Residue replacements in a nanobody designed against the LeuA allosteric domain

The target was a 2-isopropylmalate synthase LeuA allosteric (dimerisation) domain-containing protein from Actinomycetota.

Target sequence: MSATPYFTVCGYKVTSERMHEADTQVQAIVEVRIGHNCVRRQATGVGPVHALDNALRACLANDFPELADVRLSDYRVSVVDAGDGTGAEVRVLIESTDGRARWDAGCVSANVLDASFEALCSTAVLGIMRARASVTSVPA

Starting nanobody, numbered sequentially rather than by an antibody scheme: QLQLVESGGGLVQAGGSLRLSCTASGSTYGMGWFRQGPGKEREFVAYIFVGSGTIYYADSVKGRFTISRDNAKNTLYLQMNSLKSEDTAVYYCAAERSPSATRFVWGKGTRVTVSS

The two are predicted to dock like this:
Amino acid sequence: MSATPYFTVCGYKVTSERMHEADTQVQAIVEVRIGHNCVRRQATGVGPVHALDNALRACLANDFPELADVRLSDYRVSVVDAGDGTGAEVRVLIESTDGRARWDAGCVSANVLDASFEALCSTAVLGIMRARASVTSVPA
Amino acid sequence: QLQLVESGGGLVQAGGSLRLSCTASGSTYGMGWFRQGPGKEREFVAYIFVGSGTIYYADSVKGRFTISRDNAKNTLYLQMNSLKSEDTAVYYCAAERSPSATRFVWGKGTRVTVSS
Repeated sequence: MSATPYFTVCGYKVTSERMHEADTQVQAIVEVRIGHNCVRRQATGVGPVHALDNALRACLANDFPELADVRLSDYRVSVVDAGDGTGAEVRVLIESTDGRARWDAGCVSANVLDASFEALCSTAVLGIMRARASVTSVPA
Repeated sequence: QLQLVESGGGLVQAGGSLRLSCTASGSTYGMGWFRQGPGKEREFVAYIFVGSGTIYYADSVKGRFTISRDNAKNTLYLQMNSLKSEDTAVYYCAAERSPSATRFVWGKGTRVTVSS
């Protein structure tokens, strides 16, 4: 994980399992460090990226309530170089919004979950920074 | 109390360049530039995190603006190239004292006017 100035990522685990004609079961575990505190959270989702997003947000919610207003508005995955088939690098691009502005963050990796998680982390950093910079943060 | 002093604003013709500076009176965790154009909300331009060196840009300025910092002088720069009339705004320096800070510290701003 490259720099994540508001938190340090310790790791993640994602499990997507479909057995015996049951619906696919997806969960994620994310662990981050915020200052000196380690925070580990589990979440489910309809798919791996959804579960990762939920788990990451659960880790960050208490220290960064600003993220409650941040939501994904677009998610794209494309192959960078098709030479390696399913082993090829992919580019993940996530567009997000807080209702006033839009921004994007992306990552390239041969592992689509690594790229997606890095993009989710960058989205969160930008969301926190933009919220803390608002001069229209009138005392509620 | 952390204070931020901007300089370098002025009038410039479209296509021209301008360099903004911001000197901080103390330690910062991150520093950046925001701008407010006529009748608009203040918007993000660029930000640098001091320790990691990580840099973020708004899409509207990528490739045209470059943020940098002189750590020894505690001074932030914004090099603005290929200026457009849409870049006309008051540019504010902003800083975070720590990763746990919930508010930015703001400068008073410096005006940039891009004439056609």

All structures and outcomes described here were computational predictions, and none was verified by experiment.

(1) Replacing nanobody tyrosine 56 with isoleucine and arginine 103 with glutamate was a loss for predicted binding relative to the starting design. The pair removed an aromatic ring and reversed a charge. Neither design could be placed reliably on the target, so no contacts explained the decline, and the starting design was kept.

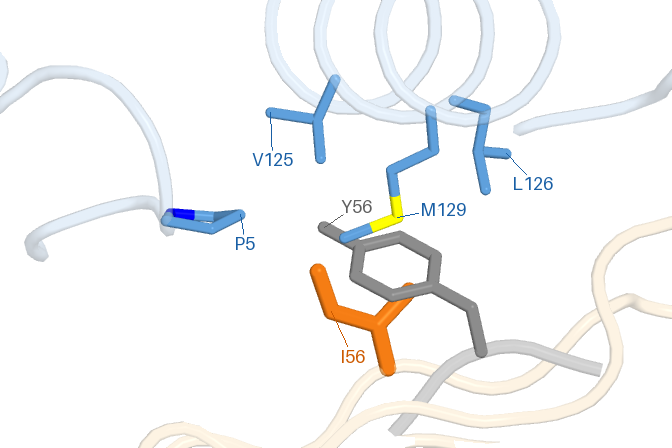
Tyrosine 56 to isoleucine, with the old side chain in gray, the new one in orange, and target Pro5, Val125, Leu126 and Met129 in blue. Throughout, dashed lines are the polar contacts of just the one model drawn; the discussion ignores those that don't recur across predictions.

(2) Tyrosine 29 to phenylalanine with phenylalanine 104 to tyrosine was of note because it impaired predicted binding. One ring lost a hydroxyl and the other gained one, but the binding geometry remained too uncertain to suggest a cause. Both replacements were dropped.

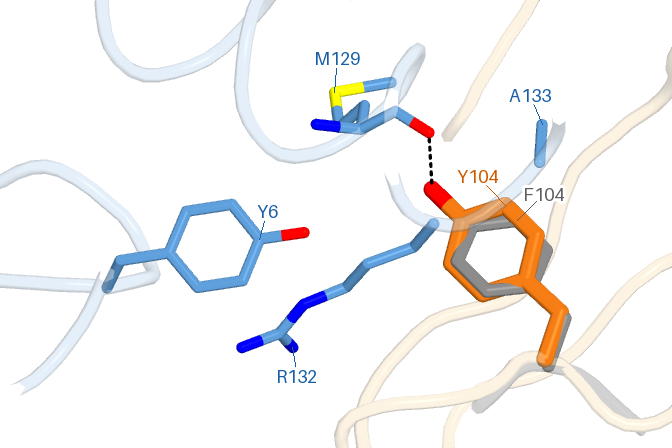
Phenylalanine 104 to tyrosine, with target Tyr6, Met129, Arg132 and Ala133.

(3) Tyrosine 47 to phenylalanine with glutamate 96 to glutamine, compared with the best design so far, was predicted to bind about equally well. Removing a hydroxyl and a negative charge left the interface unresolved, and the starting design was retained.

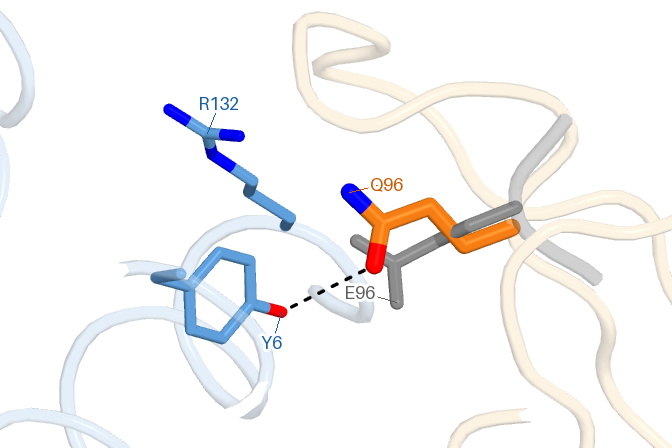
Glutamate 96 to glutamine, with target Tyr6 and Arg132.

(4) Phenylalanine 49 to leucine, threonine 54 to methionine and glutamate 96 to glycine together counted as a loss for predicted binding. The candidate gave up a ring and a carboxylate while lengthening another side chain. It had no dependable contacts to account for the result and was set aside.

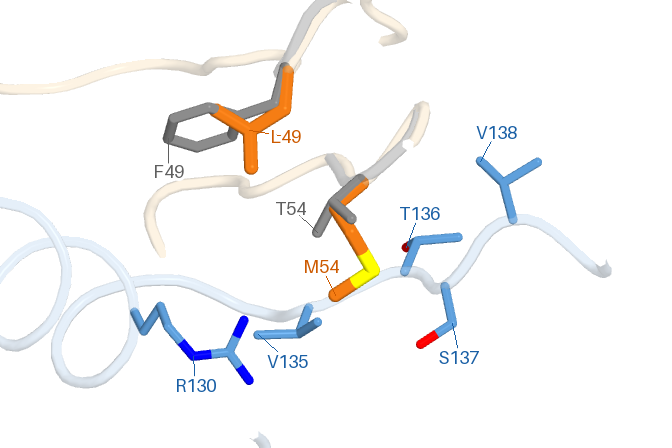
Phenylalanine 49 to leucine and threonine 54 to methionine, with the earlier nanobody superposed on the candidate's pose, beside target Arg130 and Val135 to Val138.

(5) Threonine 54 to serine, alanine 101 to tyrosine and phenylalanine 104 to leucine were of interest because they left predicted binding about the same. An aliphatic side chain at position 104 did not, in this combination, settle the nanobody on the target. The starting design remained the best so far.

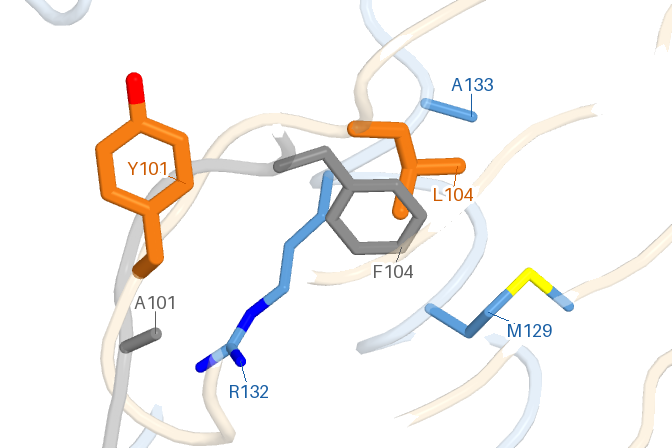
Phenylalanine 104 to leucine and alanine 101 to tyrosine, with target Met129, Arg132 and Ala133.

(6) Tyrosine 56 to leucine with phenylalanine 104 to methionine, set against the best design so far, was predicted to bind far better. Where there had been no reliable placement, the nanobody now lay along a target helix. Its Leu56 rested against target Leu126, while its Met104 contacted target Met129, Arg132 and Ala133 and formed a main-chain hydrogen bond with the Arg132 backbone. Flexible, unbranched methionine may have adapted well to this helical surface, although the two replacements were not separated. Both were carried forward.

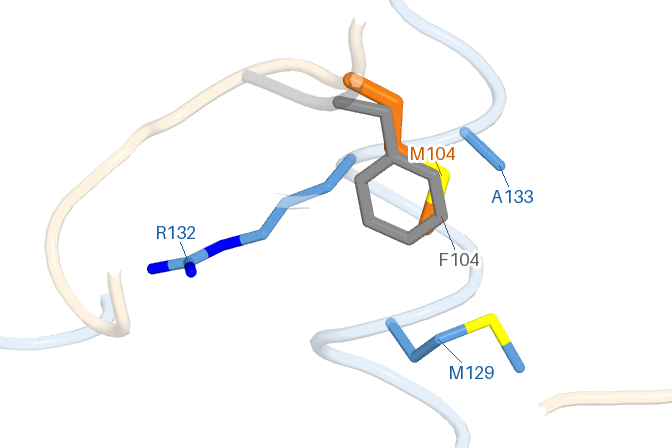
Phenylalanine 104 to methionine, with target Met129, Arg132 and Ala133.

(7) Arginine 103 to lysine with methionine 104 to phenylalanine amounted to a large loss for predicted binding. Nanobody Arg103 had only grazed target Arg132, whereas Met104 had lain against target Met129, Arg132 and Ala133. The candidate lost its defined placement despite retaining Leu56. Since lysine preserved the charge at a marginal contact, removal of methionine seemed the likelier cause. Candidate 6 was kept.

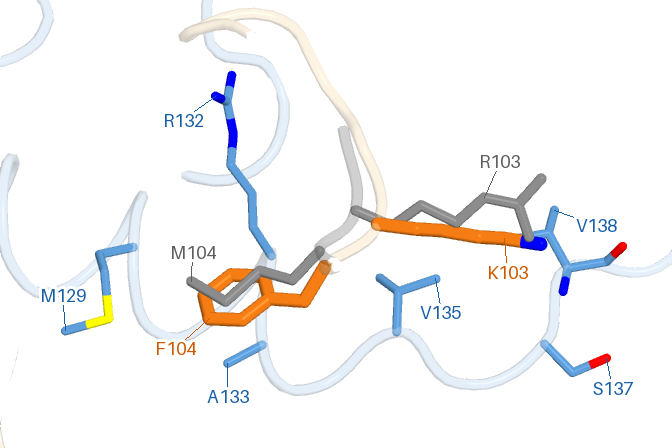
Methionine 104 to phenylalanine and arginine 103 to lysine, superposed on the earlier pose, with target Met129, Arg132, Ala133 and Val135.

(8) Tyrosine 29 to phenylalanine, leucine 56 to tyrosine and arginine 103 to tyrosine were of note because they improved predicted binding. Nanobody Phe29 gave up a hydrogen bond to the backbone of target Tyr6 but contacted Pro5 as well as Tyr6. The restored Tyr56 reached target Val125 in addition to Leu126. Tyr103 exchanged a glancing approach to target Arg132 for packing against Val135 and Val138, in the loop beyond the helix. Broader nonpolar contact plausibly explained the shared gain, and all three replacements were carried forward.

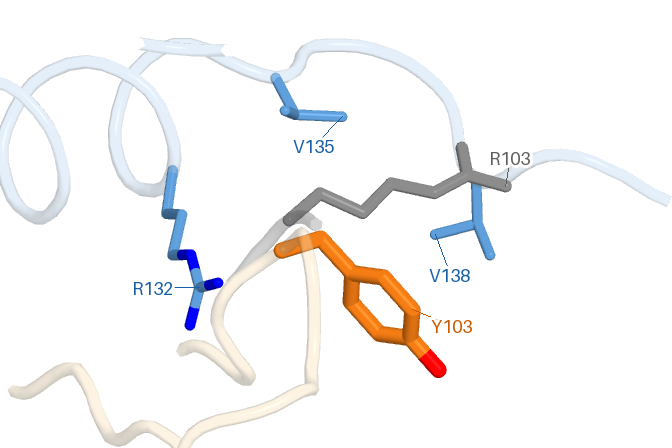
Arginine 103 to tyrosine, with target Arg132, Val135 and Val138.

(9) Threonine 54 to isoleucine, serine 100 to glutamate and methionine 104 to glutamine were a large setback for predicted binding. Nanobody Ile54 made fuller contact with target Pro5 than threonine had, while Glu100, like serine, scarcely reached target Arg132. Gln104 still touched target Arg132 and Ala133 but lost Met129, suggesting that a polar amide substituted poorly for a thioether of similar length. Candidate 8 remained the best design so far.

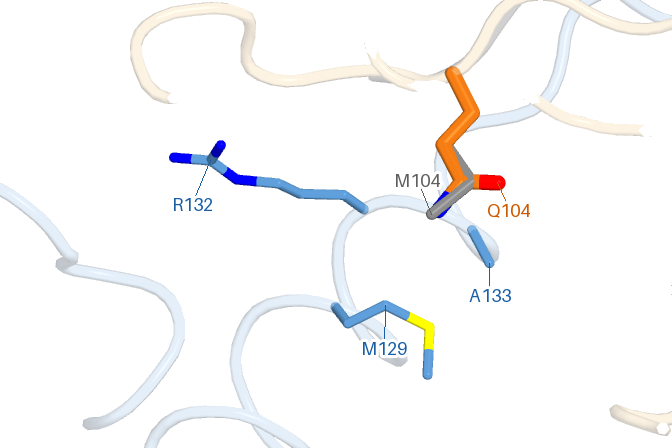
Methionine 104 to glutamine, with target Met129, Arg132 and Ala133.

(10) Phenylalanine 29 to leucine with phenylalanine 49 to glutamine, relative to the best design so far, was predicted to bind far worse. Both nanobody rings had contacted target Pro5 and Tyr6, and Phe49 had also reached Val125 and Met129, bridging the target's N-terminal loop and the helix. The candidate could not be positioned reliably, perhaps because smaller or more polar side chains failed to cover this hydrophobic patch. It was discarded.

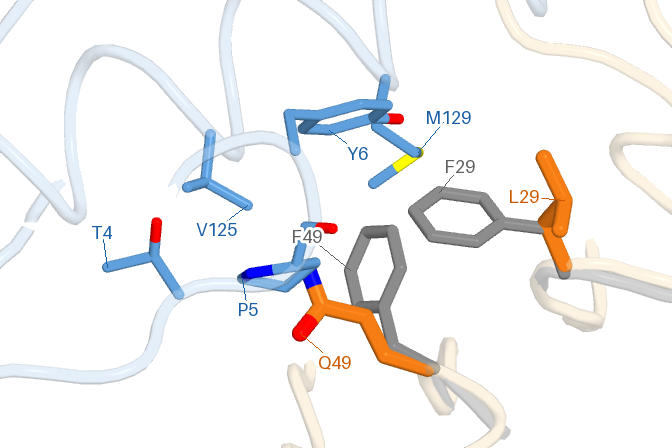
Phenylalanine 49 to glutamine and phenylalanine 29 to leucine, superposed on the earlier pose, with target Pro5, Tyr6, Val125 and Met129.

(11) Proline 99 to tryptophan, serine 100 to glutamate and methionine 104 to tyrosine merited attention because they greatly impaired predicted binding. Nanobody Trp99 kept the backbone hydrogen bond to target Arg132 and added contacts with Ile34, Gly35, Asp63 and Phe64, while Glu100 had no consistent partner. Tyr104 hydrogen-bonded to the backbone of target Met129 but packed only against Arg132. Elsewhere, nanobody Tyr56 gained target Pro5, and nanobody Phe44 lost target Arg130. The added contacts apparently did not offset the poorer packing along the helix, and nothing was retained.

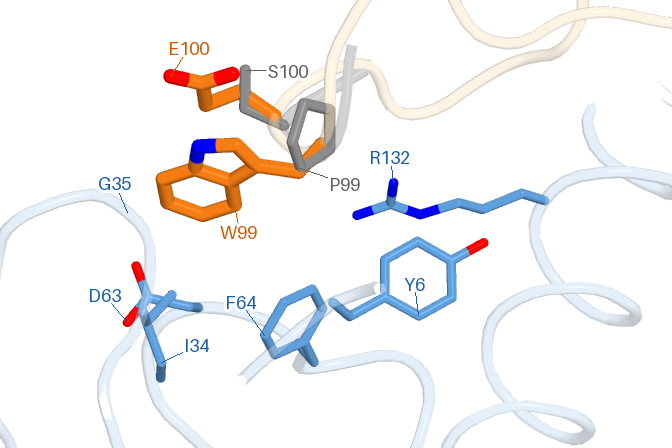
Proline 99 to tryptophan and serine 100 to glutamate, with target Ile34, Gly35, Asp63, Phe64 and Arg132.

(12) Tyrosine 47 to aspartate with phenylalanine 49 to methionine, compared with the best design so far, gave far worse modelled binding. Both nanobody rings had rested on target Met129, with Phe49 also covering Pro5, Tyr6 and Val125, and no well-defined interface remained without them. Burying a carboxylate beside methionine was probably costly, although the lost ring at position 49 may also have mattered. Both replacements were dropped.

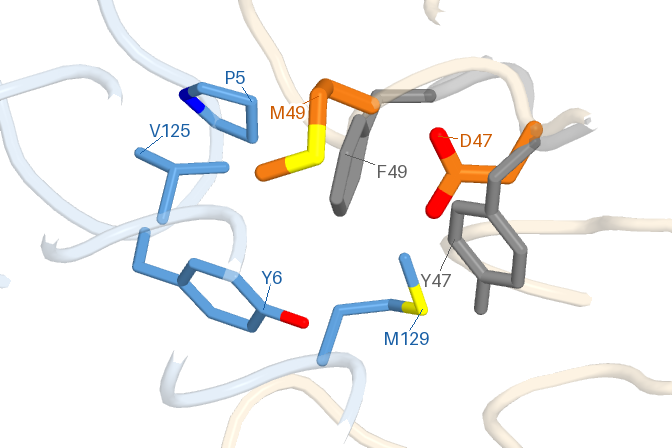
Phenylalanine 49 to methionine and tyrosine 47 to aspartate, superposed on the earlier pose, with target Pro5, Tyr6, Val125 and Met129.

(13) Phenylalanine 49 to valine, alanine 101 to serine and tyrosine 103 to arginine counted as a large loss for predicted binding. Nanobody Val49 reached only target Pro5, losing Tyr6, Val125 and Met129. Ser101 preserved the backbone hydrogen bond to target Arg132, and Arg103 kept target Val135 while trading Val138 for Pro139. Other contacts shifted too: nanobody Phe29 left target Pro5 and Tyr6, Phe44 moved from target Arg130 to Leu126, Tyr47 gained target Pro5, and Glu41 formed a salt bridge with target Arg130. The short valine may have let the interface slip into a poorer fit. Candidate 8 was kept.

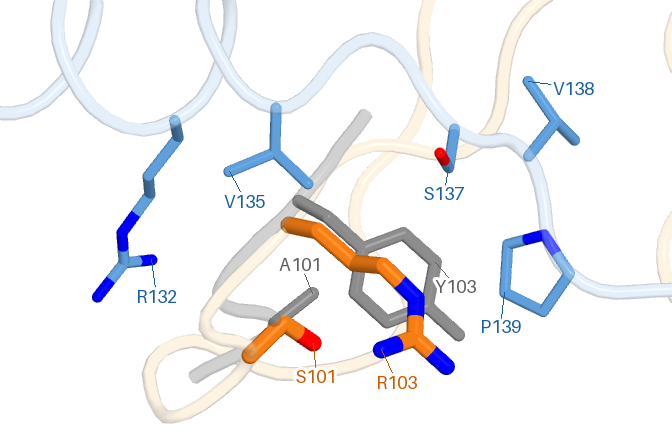
Tyrosine 103 to arginine and alanine 101 to serine, with target Arg132, Val135, Val138 and Pro139.

(14) Tyrosine 56 to phenylalanine, glutamate 96 to lysine and alanine 101 to aspartate were of interest because they sharply weakened predicted binding. Nanobody Glu96 had formed a salt bridge with target Arg132 and had both packed against and hydrogen-bonded to target Tyr6. Tyr56 had covered target Val125 and Leu126, and the Ala101 backbone had bonded to target Arg132. The candidate had no reliable placement and was rejected. Repulsion between the new lysine and target Arg132 was a plausible cause, though it was not tested alone.

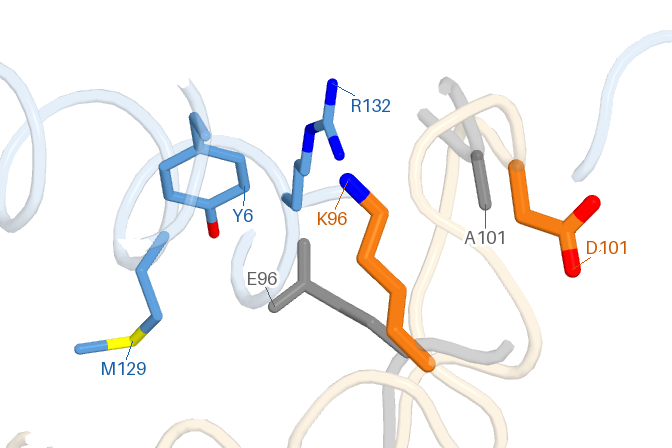
Glutamate 96 to lysine and alanine 101 to aspartate, superposed on the earlier pose, with target Tyr6, Met129 and Arg132.

(15) Phenylalanine 49 to arginine, glutamate 96 to glutamine and serine 98 to aspartate, set against the best design so far, gave far worse predicted binding. Nanobody Ser98 had only brushed target Arg132, so the loss of a defined interface more probably arose from putting a charge in the hydrophobic site of Phe49 or removing the Glu96 salt bridge. Gln96 had also appeared in candidate 3 without evident cost, but there had then been no settled interface to disrupt. None of the three was carried forward.

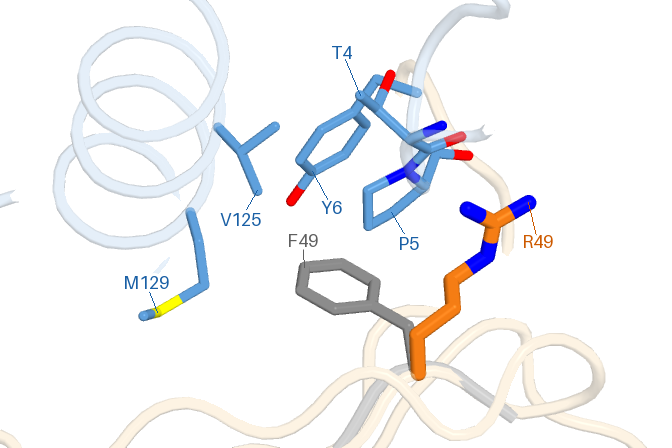
Phenylalanine 49 to arginine, superposed on the earlier pose, with target Pro5, Tyr6, Val125 and Met129.

(16) Serine 52 to arginine with tyrosine 103 to phenylalanine was a setback for predicted binding. Nanobody Arg52 lay against target Ala3, whereas serine had lightly touched target Pro5. Phe103 retained target Val135 but lost Val138. The tyrosine hydroxyl may have extended or oriented the ring toward that valine, although a cost from the new arginine could not be excluded. Both replacements were set aside.

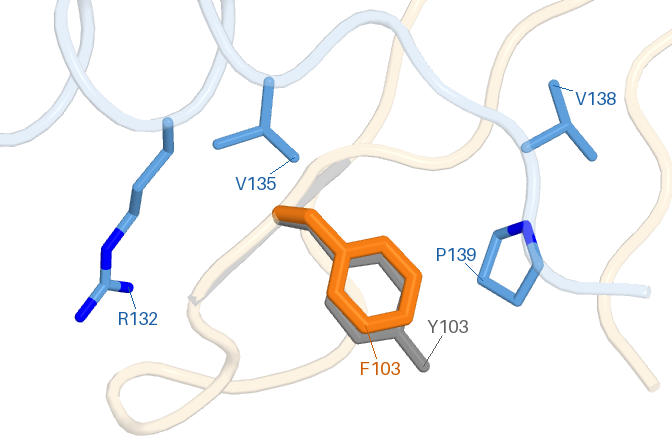
Tyrosine 103 to phenylalanine, with target Arg132, Val135, Val138 and Pro139.

(17) Alanine 101 to proline, tyrosine 103 to proline and methionine 104 to phenylalanine merited attention because they greatly reduced predicted binding. Nanobody Pro101 lost the backbone hydrogen bond to target Arg132, and Pro103 only grazed target Thr136 instead of covering Val135 and Val138. Phe104 kept methionine's packing partners and added target Thr136, while nanobody Trp106 gained target Pro139. Lost packing at position 104 therefore did not explain the result, and the prolines more likely constrained the loop unfavorably. The candidate was not adopted.

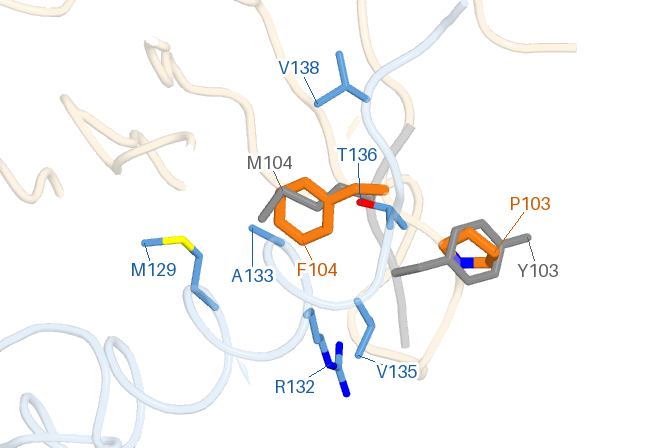
Methionine 104 to phenylalanine and tyrosine 103 to proline, with target Met129, Arg132, Ala133, Val135, Thr136 and Val138.

Candidate 8 was the best design overall, with a confidently modelled interface and far better predicted binding than the starting nanobody. Its net replacements were tyrosine 29 to phenylalanine, arginine 103 to tyrosine and phenylalanine 104 to methionine, since position 56 had returned to tyrosine.

Final sequence: QLQLVESGGGLVQAGGSLRLSCTASGSTFGMGWFRQGPGKEREFVAYIFVGSGTIYYADSVKGRFTISRDNAKNTLYLQMNSLKSEDTAVYYCAAERSPSATYMVWGKGTRVTVSS

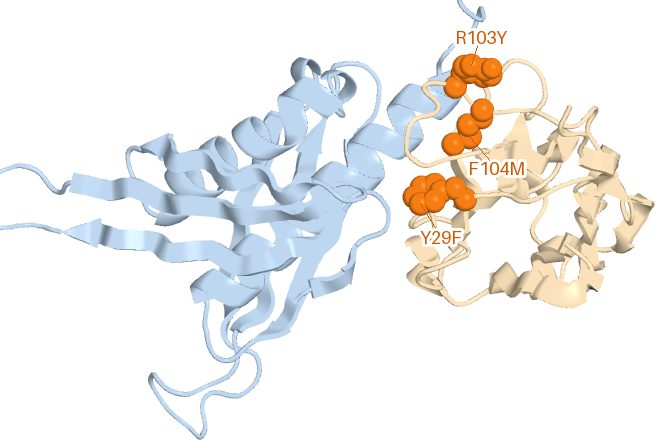
The final complex, with the target in pale blue, the nanobody in pale orange, and side chains that differ from the start as orange spheres.

The predictions favored a largely hydrophobic surface spanning the target's N-terminal loop, the helix around Met129 and the loop that followed. Aromatic nanobody residues supplied much of it: Phe29 and Phe49 over target Pro5 and Tyr6, Phe44, Tyr47 and Phe49 around target Met129, Tyr56 on target Val125 and Leu126, and Tyr103 on target Val135 and Val138. Methionine was favored at position 104, where it joined nanobody Phe34 and Trp106 around target Ala133. The main polar anchor was target Arg132, met by an acidic side chain at position 96 and by the backbone at positions 99 and 101. Nanobody Asp59 lay near target Asp104, a possible repulsion that went untested.

Because replacements were always made in groups, these preferences remained inferences. With that limit, the predictions disfavored small, polar or charged substitutes for the rings at positions 47 and 49, loss of the negative charge at 96, prolines at 101 and 103, and polar or aromatic substitutes for Met104. They favored preserving the packing around target Met129 and the bonds to Arg132 over adding contacts at the edge of the site.